The target is a GFA family protein from an unclassified Mesorhizobium.

Target sequence: MAHEPIDTLGKATRHNLLVKAECSCGNVRYHRSADLMMVFGGGADPLKLKFDCSRCKPTVKITLLEVHPEHLPKRLMIHKPMKIDGKIHWTTERFRG

Starting nanobody, numbered sequentially along the chain: QVKLEESGGGSVQTGGSLRLTCAASGRISSDYLLGWFRQAPGKEREFVSGIPVSSGSTGYADSVKGRFTISRDNAKNTVDLQMNSLKPEDTAIYYCAALRSTRGPTIYFDDNYWGQGTQVTVSS

Predicted complex (target, then binder):
């Protein structure tokens, strides 16, 4: 369905994509593109976002996922931003769609 | 590495007060916010209050402003939540959390710690 390259968070948000980041040590995070856009701006390339891990030298794989209930984990947790004192903190919540 | 333990939960009548304490057993860097979250039956966990380690600024959810006060004691490595004018709607499991700040463009995979929770029950 989407034939355009998804090379910005603005485009990823328009397509309601989740951003999955995987660290080489097995840690995984899921983010709504819209939440990332609020933090990094709509022009940022989702595949170039910077993730780091304290346990390993990070090799991070970023995947854009369509929201499809039958193809996503049943108890998917996403990270969403919370701003306090001008700083962004990431908390988790259950993904509802 | 860091363990968080809550205490002070219990049962009170509407209008009562409780003080929750979160004790950290480990070093918490200045990149963290210490805070309280709660989860009522059938609802999602929600932010209640937080205080960044690096500043004295405090944050509160709208539903608790004016009734709850968060404070930190650096010498005791504790964070307290004073809860006044309690309502049945405040009934929940209260969790202490340490959430790492994102500074600039980097997101860290292993940046949050959570306590096991303490029950607060407010009866009418």
């Amino acid at each position: 369905m989407a034939h355009e390259p998804i090379d910005t968070l603005g485009k990823a948000t328009r397509h309601n994509l989740l951003v999955k980041a995987e660290c080489s040590c097995g840690n995984v995070r899921y983010h709504r593109s819209a939440d990332l856009m609020m933090v990094f701006g709509g022009g940022a390339d989702p595949l170039k976002l910077k993730f780091d891990c304290s346990r390993c030298k990070p090799t991070v794989k970023i995947t854009l996922l369509e929201v499809h209930p039958e193809h996503l984990p049943k108890r998917l947790m996403i990270h969403k931003p919370m701003k306090i004192d001008g700083k962004i903190h990431w908390t988790t919540e259950r993904f509802r769609g | 590495q860091v363990k968080l333990e809550e205490s002070g939960g219990g049962s009170v009548q509407t209008g009562g007060s409780l003080r929750l304490t979160c004790a950290a057993s480990g070093r918490i860097s200045s990149d963290y916010l210490l805070g309280w979250f709660r989860q009522a039956p059938g609802k999602e966990r929600e932010f209640v209050s937080g205080i960044p380690v690096s500043s004295g600024s405090t944050g509160y959810a709208d539903s608790v402003k004016g009734r709850f006060t968060i404070s930190r004691d650096n010498a005791k490595n504790t964070v307290d939540l004073q809860m006044n004018s309690l309502k049945p709607e405040d009934t929940a499991i209260y969790y202490c959390a340490a959430l790492r700040s994102t500074r600039g463009p980097t997101i860290y995979f292993d940046d949050n710690y959570w306590g096991q929770g303490t029950q607060v029950t407010v009866s009418s």

Every structure and binding outcome here is computed, and none has been measured.

In the binder's CDR3, S101 touches target K87 and hydrogen-bonds to H89, while I107 lies against target R29, F40, F51 and W90. If only gains in predicted binding count, does S101R/I107Q qualify?

Prediction: It doesn't; binding goes down. The model cannot place this design confidently. Glutamine may suit the aromatic patch poorly, or arginine may repel target K87.

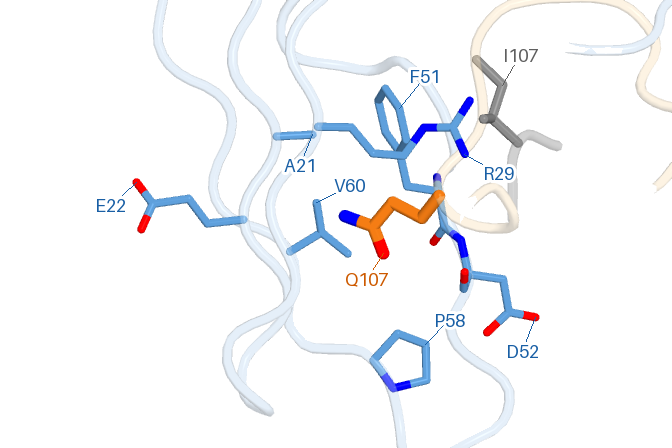
I107Q overlaid on the earlier pose near target R29, F51 and D52, with the old side chain gray, the new orange and target residues blue. Dashes in these pictures mark polar contacts in a single prediction; a bond that most other predictions lack is treated as absent in the text.

Binder L99 rests on target H89, and F109 fills a pocket including target A21, C23, R29, F51 and V60. Does modelled binding go down after L99Y/F109W?

Prediction: Yes, it goes down. No reliable pose emerges. Both side chains grow, so crowding is plausible.

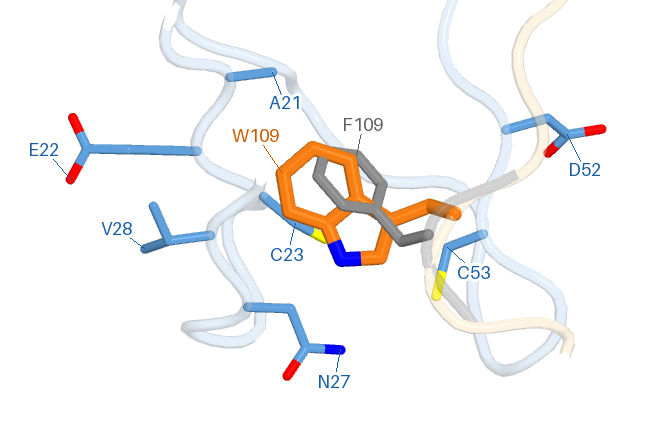
F109W among target A21, C23, N27 and D52.

Binder L99 and S101 both contact target H89. Will the target be bound less tightly in the model after L99Y/S101Q?

Prediction: Yes, less tightly, and the placement is uncertain. L99Y recurs, which casts suspicion on it without isolating it.

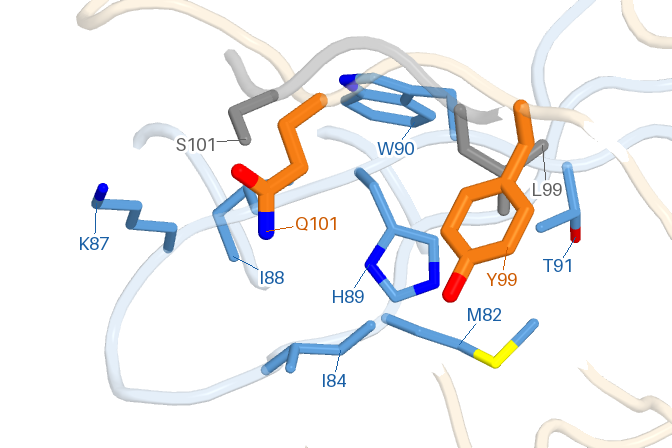
L99Y/S101Q beside target K87, H89 and W90.

Binder T102 pairs backbones with target I88, and D110 hydrogen-bonds to target S54. Does T102L/D110Y qualify as an improvement?

Prediction: It qualifies; binding goes up, and this design becomes the current lead. L102 keeps the pairing and reaches target F40. Y110 hydrogen-bonds to target N27 and lies against C53 and R55. Either larger side chain may help by burying more surface.

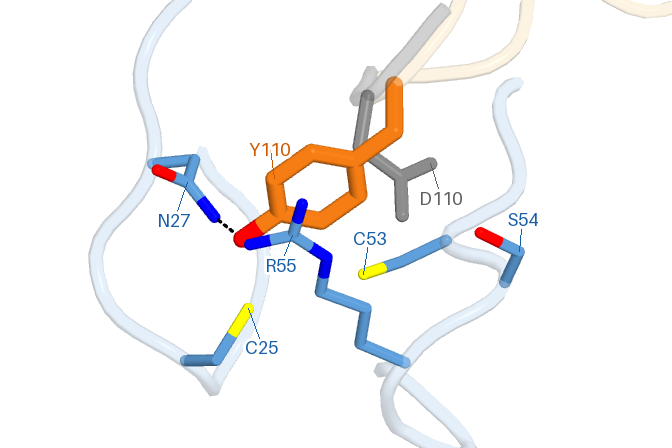
D110Y near target N27, C53, S54 and R55.

Binder Y108 leans on target D52, next to F109 in its pocket. Is computed binding lower after Y108E/F109L?

Prediction: Yes, it is lower. E108 brings a negative charge close to target D52, and L109 no longer reaches target A21, C23 or V60. Repulsion and an underfilled pocket could both contribute.

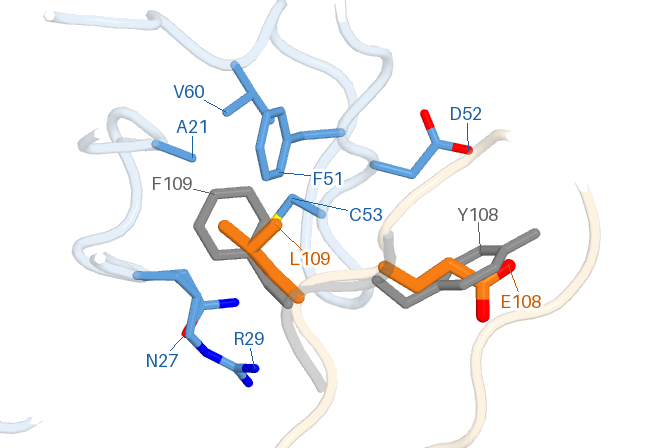
Y108E/F109L with target R29, F51, D52 and V60.

Binder P105 grazes target F40 and K50, while N112 hydrogen-bonds to the backbone of target W90. Will the modelled grip loosen after P105Q/N112L?

Prediction: No, it tightens, and both swaps join the current lead. Q105 settles against target F40, and L112 against T91 and T92. The added packing may outweigh several lost hydrogen bonds.

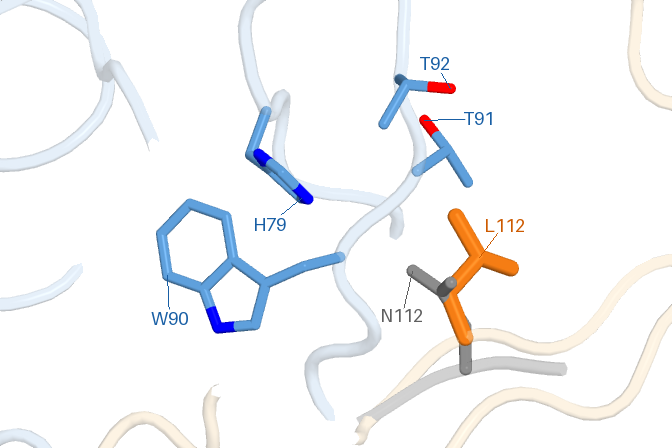
N112L beside target W90, T91 and T92.

Binder R100 only brushes target I88 and H89, and S101 now rests on target K87. Does R100H/S101T count as a gain?

Prediction: It doesn't; binding is about flat, and the current lead stays. H100 pairs backbones with target W90, and T101 hydrogen-bonds to H89. Losses elsewhere, including binder L33's contact with target I84, may cancel these additions.

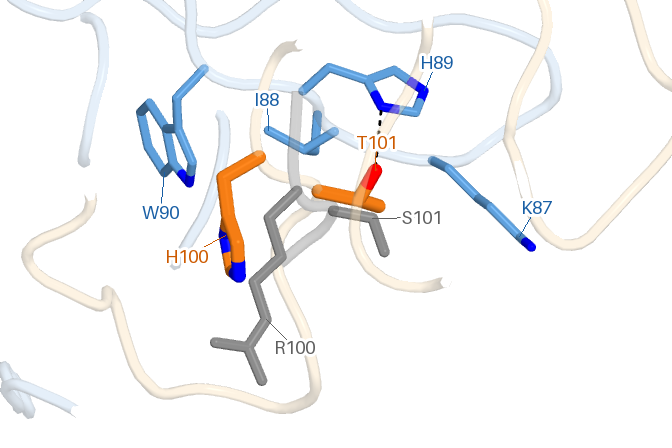
R100H/S101T along target K87, I88, H89 and W90.

Binder S101 touches target K87, and I107 sits among target R29, F40, F51 and W90. Does predicted binding fall after S101H/I107E?

Prediction: Yes, it falls sharply, with no dependable pose. Burying a charge among aromatic rings is probably costly, though histidine may also crowd position 101.

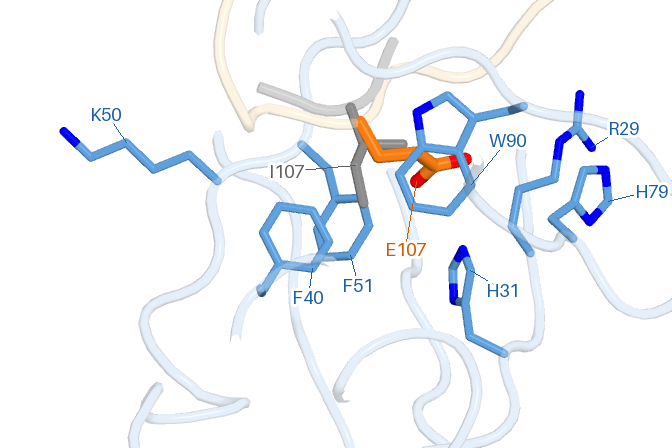
I107E among target R29, F40, F51 and W90.

Binder D111 forms a salt bridge with target R29, and L112 covers target T91 and T92. Will the model show a weaker hold after D111G/L112G?

Prediction: Yes, much weaker, and it settles on no clear arrangement. Glycines remove both side chains and probably make the loop floppier.

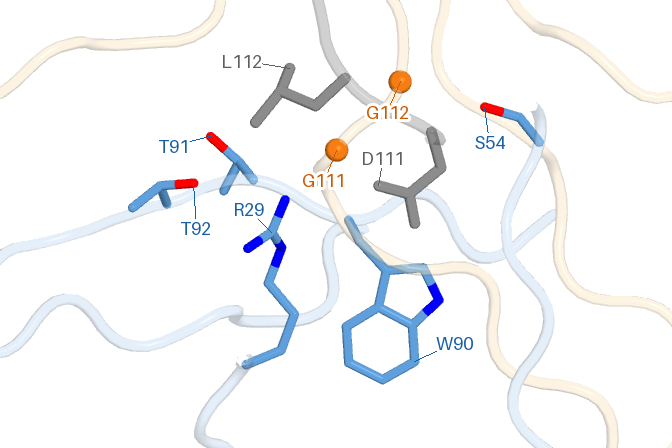
D111G/L112G near target R29, W90, T91 and T92.

Binder Q105 lies on target F40, and L112 on target T91 and T92. Does Q105A/L112D earn a place in the current lead?

Prediction: It doesn't; binding drops steeply, and the pose is unresolved. Alanine may fall short of target F40, while aspartate puts a charge where leucine packed.

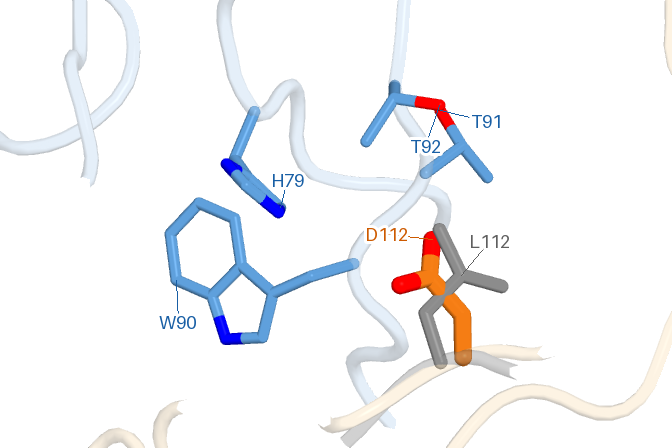
L112D beside target H79, W90, T91 and T92.

Binder L33, in CDR1, touches target I84 and H89, while F109 occupies its pocket. Does computed binding decline after L33N/F109L?

Prediction: Yes, by a lot, and no placement is convincing. Hydrophobic surface shrinks at separate sites, and either loss could matter.

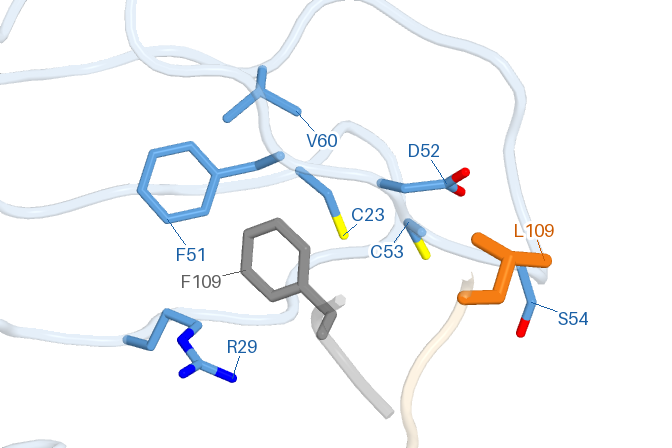
F109L overlaid on the earlier pose near target C23, R29, F51 and V60.

Binder S101 rests on target K87, and Y110 hydrogen-bonds to target N27 and R55. Is the target expected to be held less tightly after S101A/Y110D?

Prediction: No, about equally tightly, so the current lead stands. A101 touches target K87 and H89, and D110 regains its bonds to target S54. Position 110 seems to accept either residue, unless alanine masks a loss.

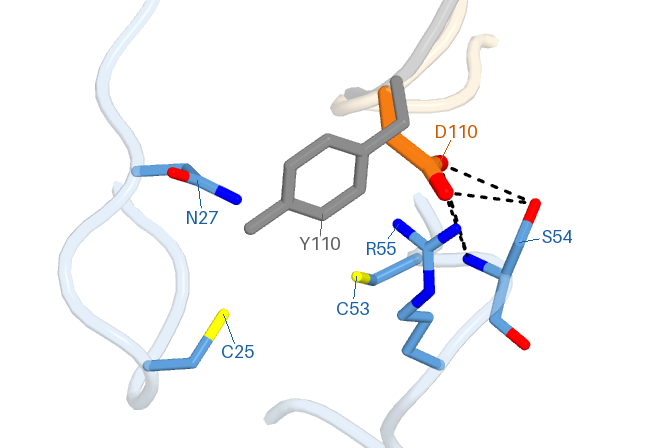
Y110D near target N27, C53, S54 and R55.

Binder P52, in CDR2, hardly reaches target D85, and Y108 leans on target D52. Does P52Y/Y108N qualify as a step forward?

Prediction: It qualifies; binding rises, and this design becomes the current lead. Y52 lies against target D85, K87 and H89, hydrogen-bonding to H89 and the I84 backbone. N108 keeps a backbone bond to target R29 and adds a hydrogen bond to S54. Tyrosine plausibly fills space that proline left empty, though the credit cannot be divided.

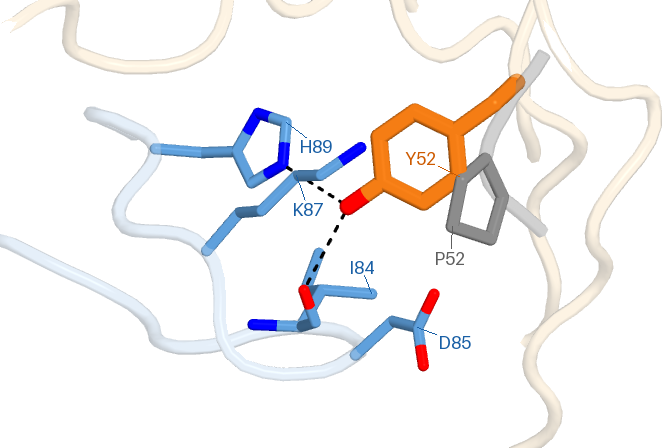
P52Y beside target I84, D85, K87 and H89.

Binder Y52 makes those contacts around target H89, and F109 still fills its pocket. Does modelled binding go down after Y52K/F109I?

Prediction: Yes, it goes far down. K52 only skims target D85 and K87, and I109 loses target A21, E22 and N27. Both sites probably miss their aromatic rings.

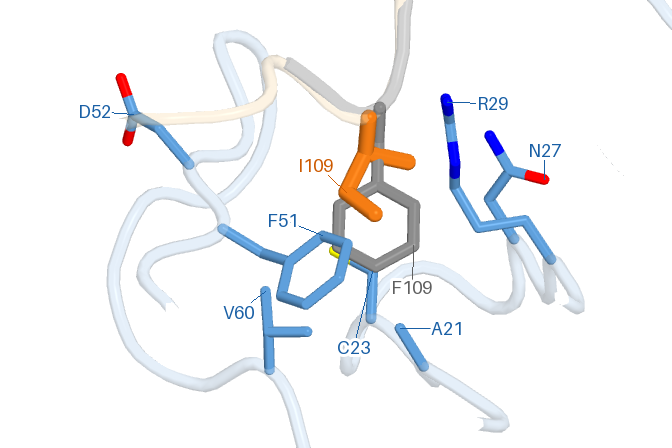
F109I among target A21, C23, F51 and V60.

Binder F109 reaches target F51 and V60, and Y110 lies across target N27, C53 and R55. Will the computed interaction weaken after F109T/Y110E?

Prediction: Yes, greatly, leaving no trustworthy pose. Since an acidic residue was tolerated at 110, the small, polar threonine is the likelier cause.

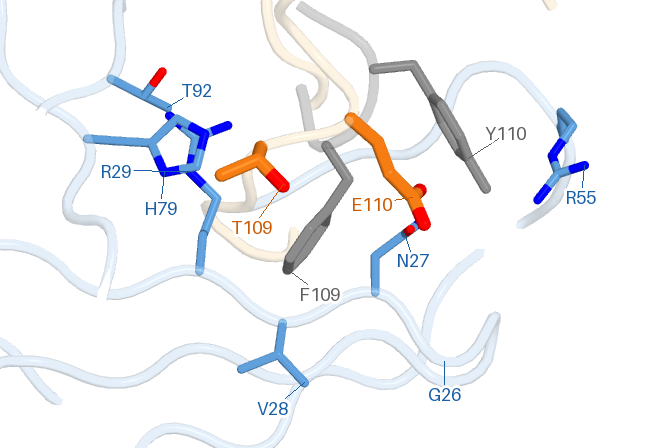
F109T/Y110E overlaid on the earlier pose near target N27, R29 and R55.

Binder L99 contacts target H89, and L112 contacts target T91 and T92. Is L99E/L112V a swap pair that improves on the current lead?

Prediction: It isn't; binding falls heavily, and the binder's position is unclear. Glutamate brings charge to a packing site, and valine may be too short to replace leucine.

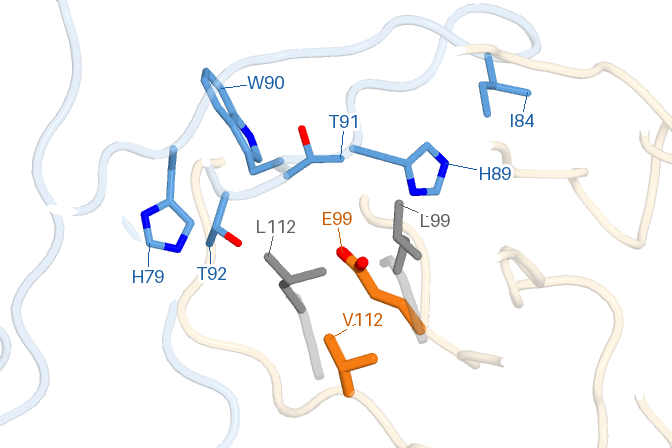
L99E/L112V along target H89, W90, T91 and T92.

Binder N108 hydrogen-bonds to target S54, while L112 lies over target T91 and T92. Does predicted binding drop when N108Y/L112N restores the starting residues?

Prediction: Yes, it drops. Y108 returns to target D52 without the S54 bond, and N112 hydrogen-bonds to target T92 and the W90 backbone. Those bonds may be a poor trade for leucine's packing, or the cost may lie at 108.

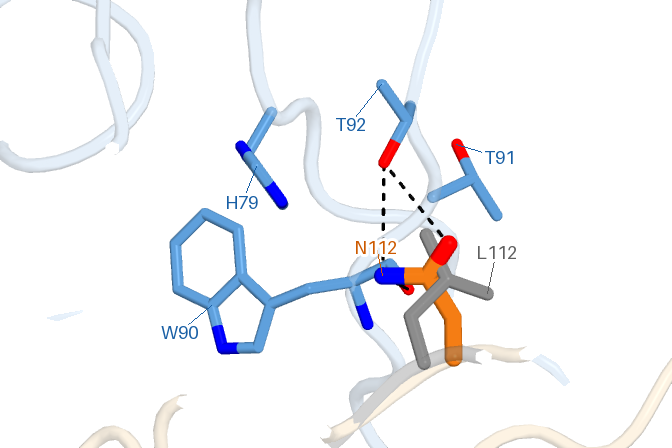
L112N beside target W90, T91 and T92.

Binder Y52 spans target I84, D85, K87 and H89, and L102 touches target F40 and I88. Will the target be bound less tightly in the model after Y52Q/L102I?

Prediction: Yes, less tightly. Q52 makes only glancing contacts, and I102 keeps target I88 but loses F40. Both replacements seem to fit their sites less closely.

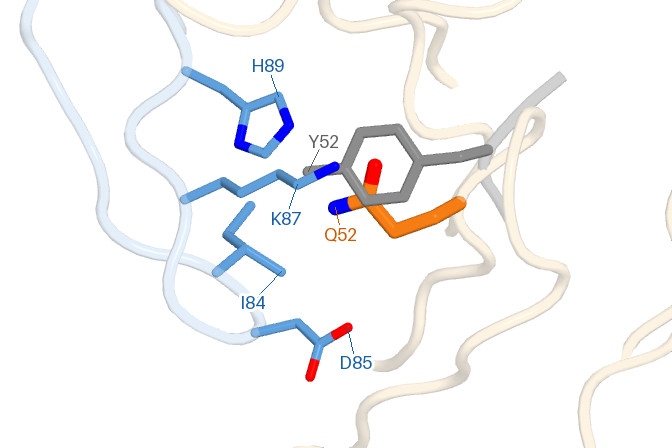
Y52Q near target I84, D85, K87 and H89.

The best design overall carries P52Y/T102L/P105Q/Y108N/D110Y/N112L. It is predicted to bind far better than the starting nanobody, and its interface is modelled with confidence.

Final sequence: QVKLEESGGGSVQTGGSLRLTCAASGRISSDYLLGWFRQAPGKEREFVSGIYVSSGSTGYADSVKGRFTISRDNAKNTVDLQMNSLKPEDTAIYYCAALRSLRGQTINFYDLYWGQGTQVTVSS

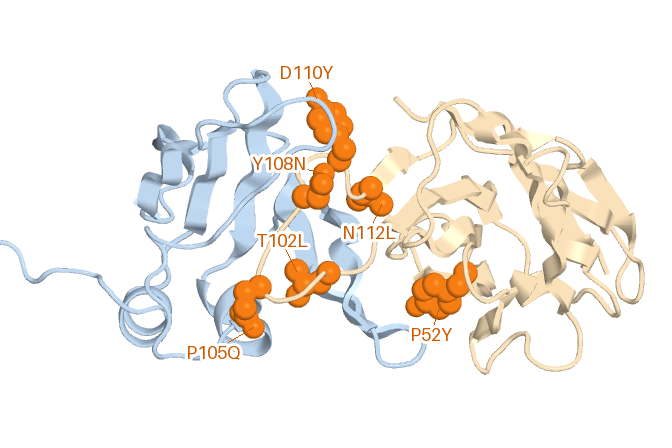
The final complex, with the target pale blue, the binder pale orange and the side chains that differ from the start as orange spheres.

So what does this target want? Because the swaps came in pairs, preferences at single positions remain inferences. The predictions favor a CDR3 that pairs its backbone with target K50, D52 and I88 and anchors itself with hydrophobic side chains. Binder F109 fills the pocket around target A21, C23, F51 and V60, and every design replacing it fares worse, whether the substitute is larger or smaller. Binder I107 suits the aromatic patch of target F40, F51 and W90, with binder L102 and Q105 also covering F40.

Along the target strand from I84 to T92, the predictions favor leucines at binder 33, 99 and 112, and a tyrosine at 52 that both packs and hydrogen-bonds. On the polar side, they favor keeping binder D111 opposite target R29 and binder N108 near target S54. Binder position 110 appears to accept tyrosine or aspartate, and 101 a small residue such as serine, alanine or threonine.

They disfavor designs with bulky residues at binder 101, charged or polar replacements for the hydrophobic anchors, glutamate at 108 beside target D52, or glycines at 111 and 112.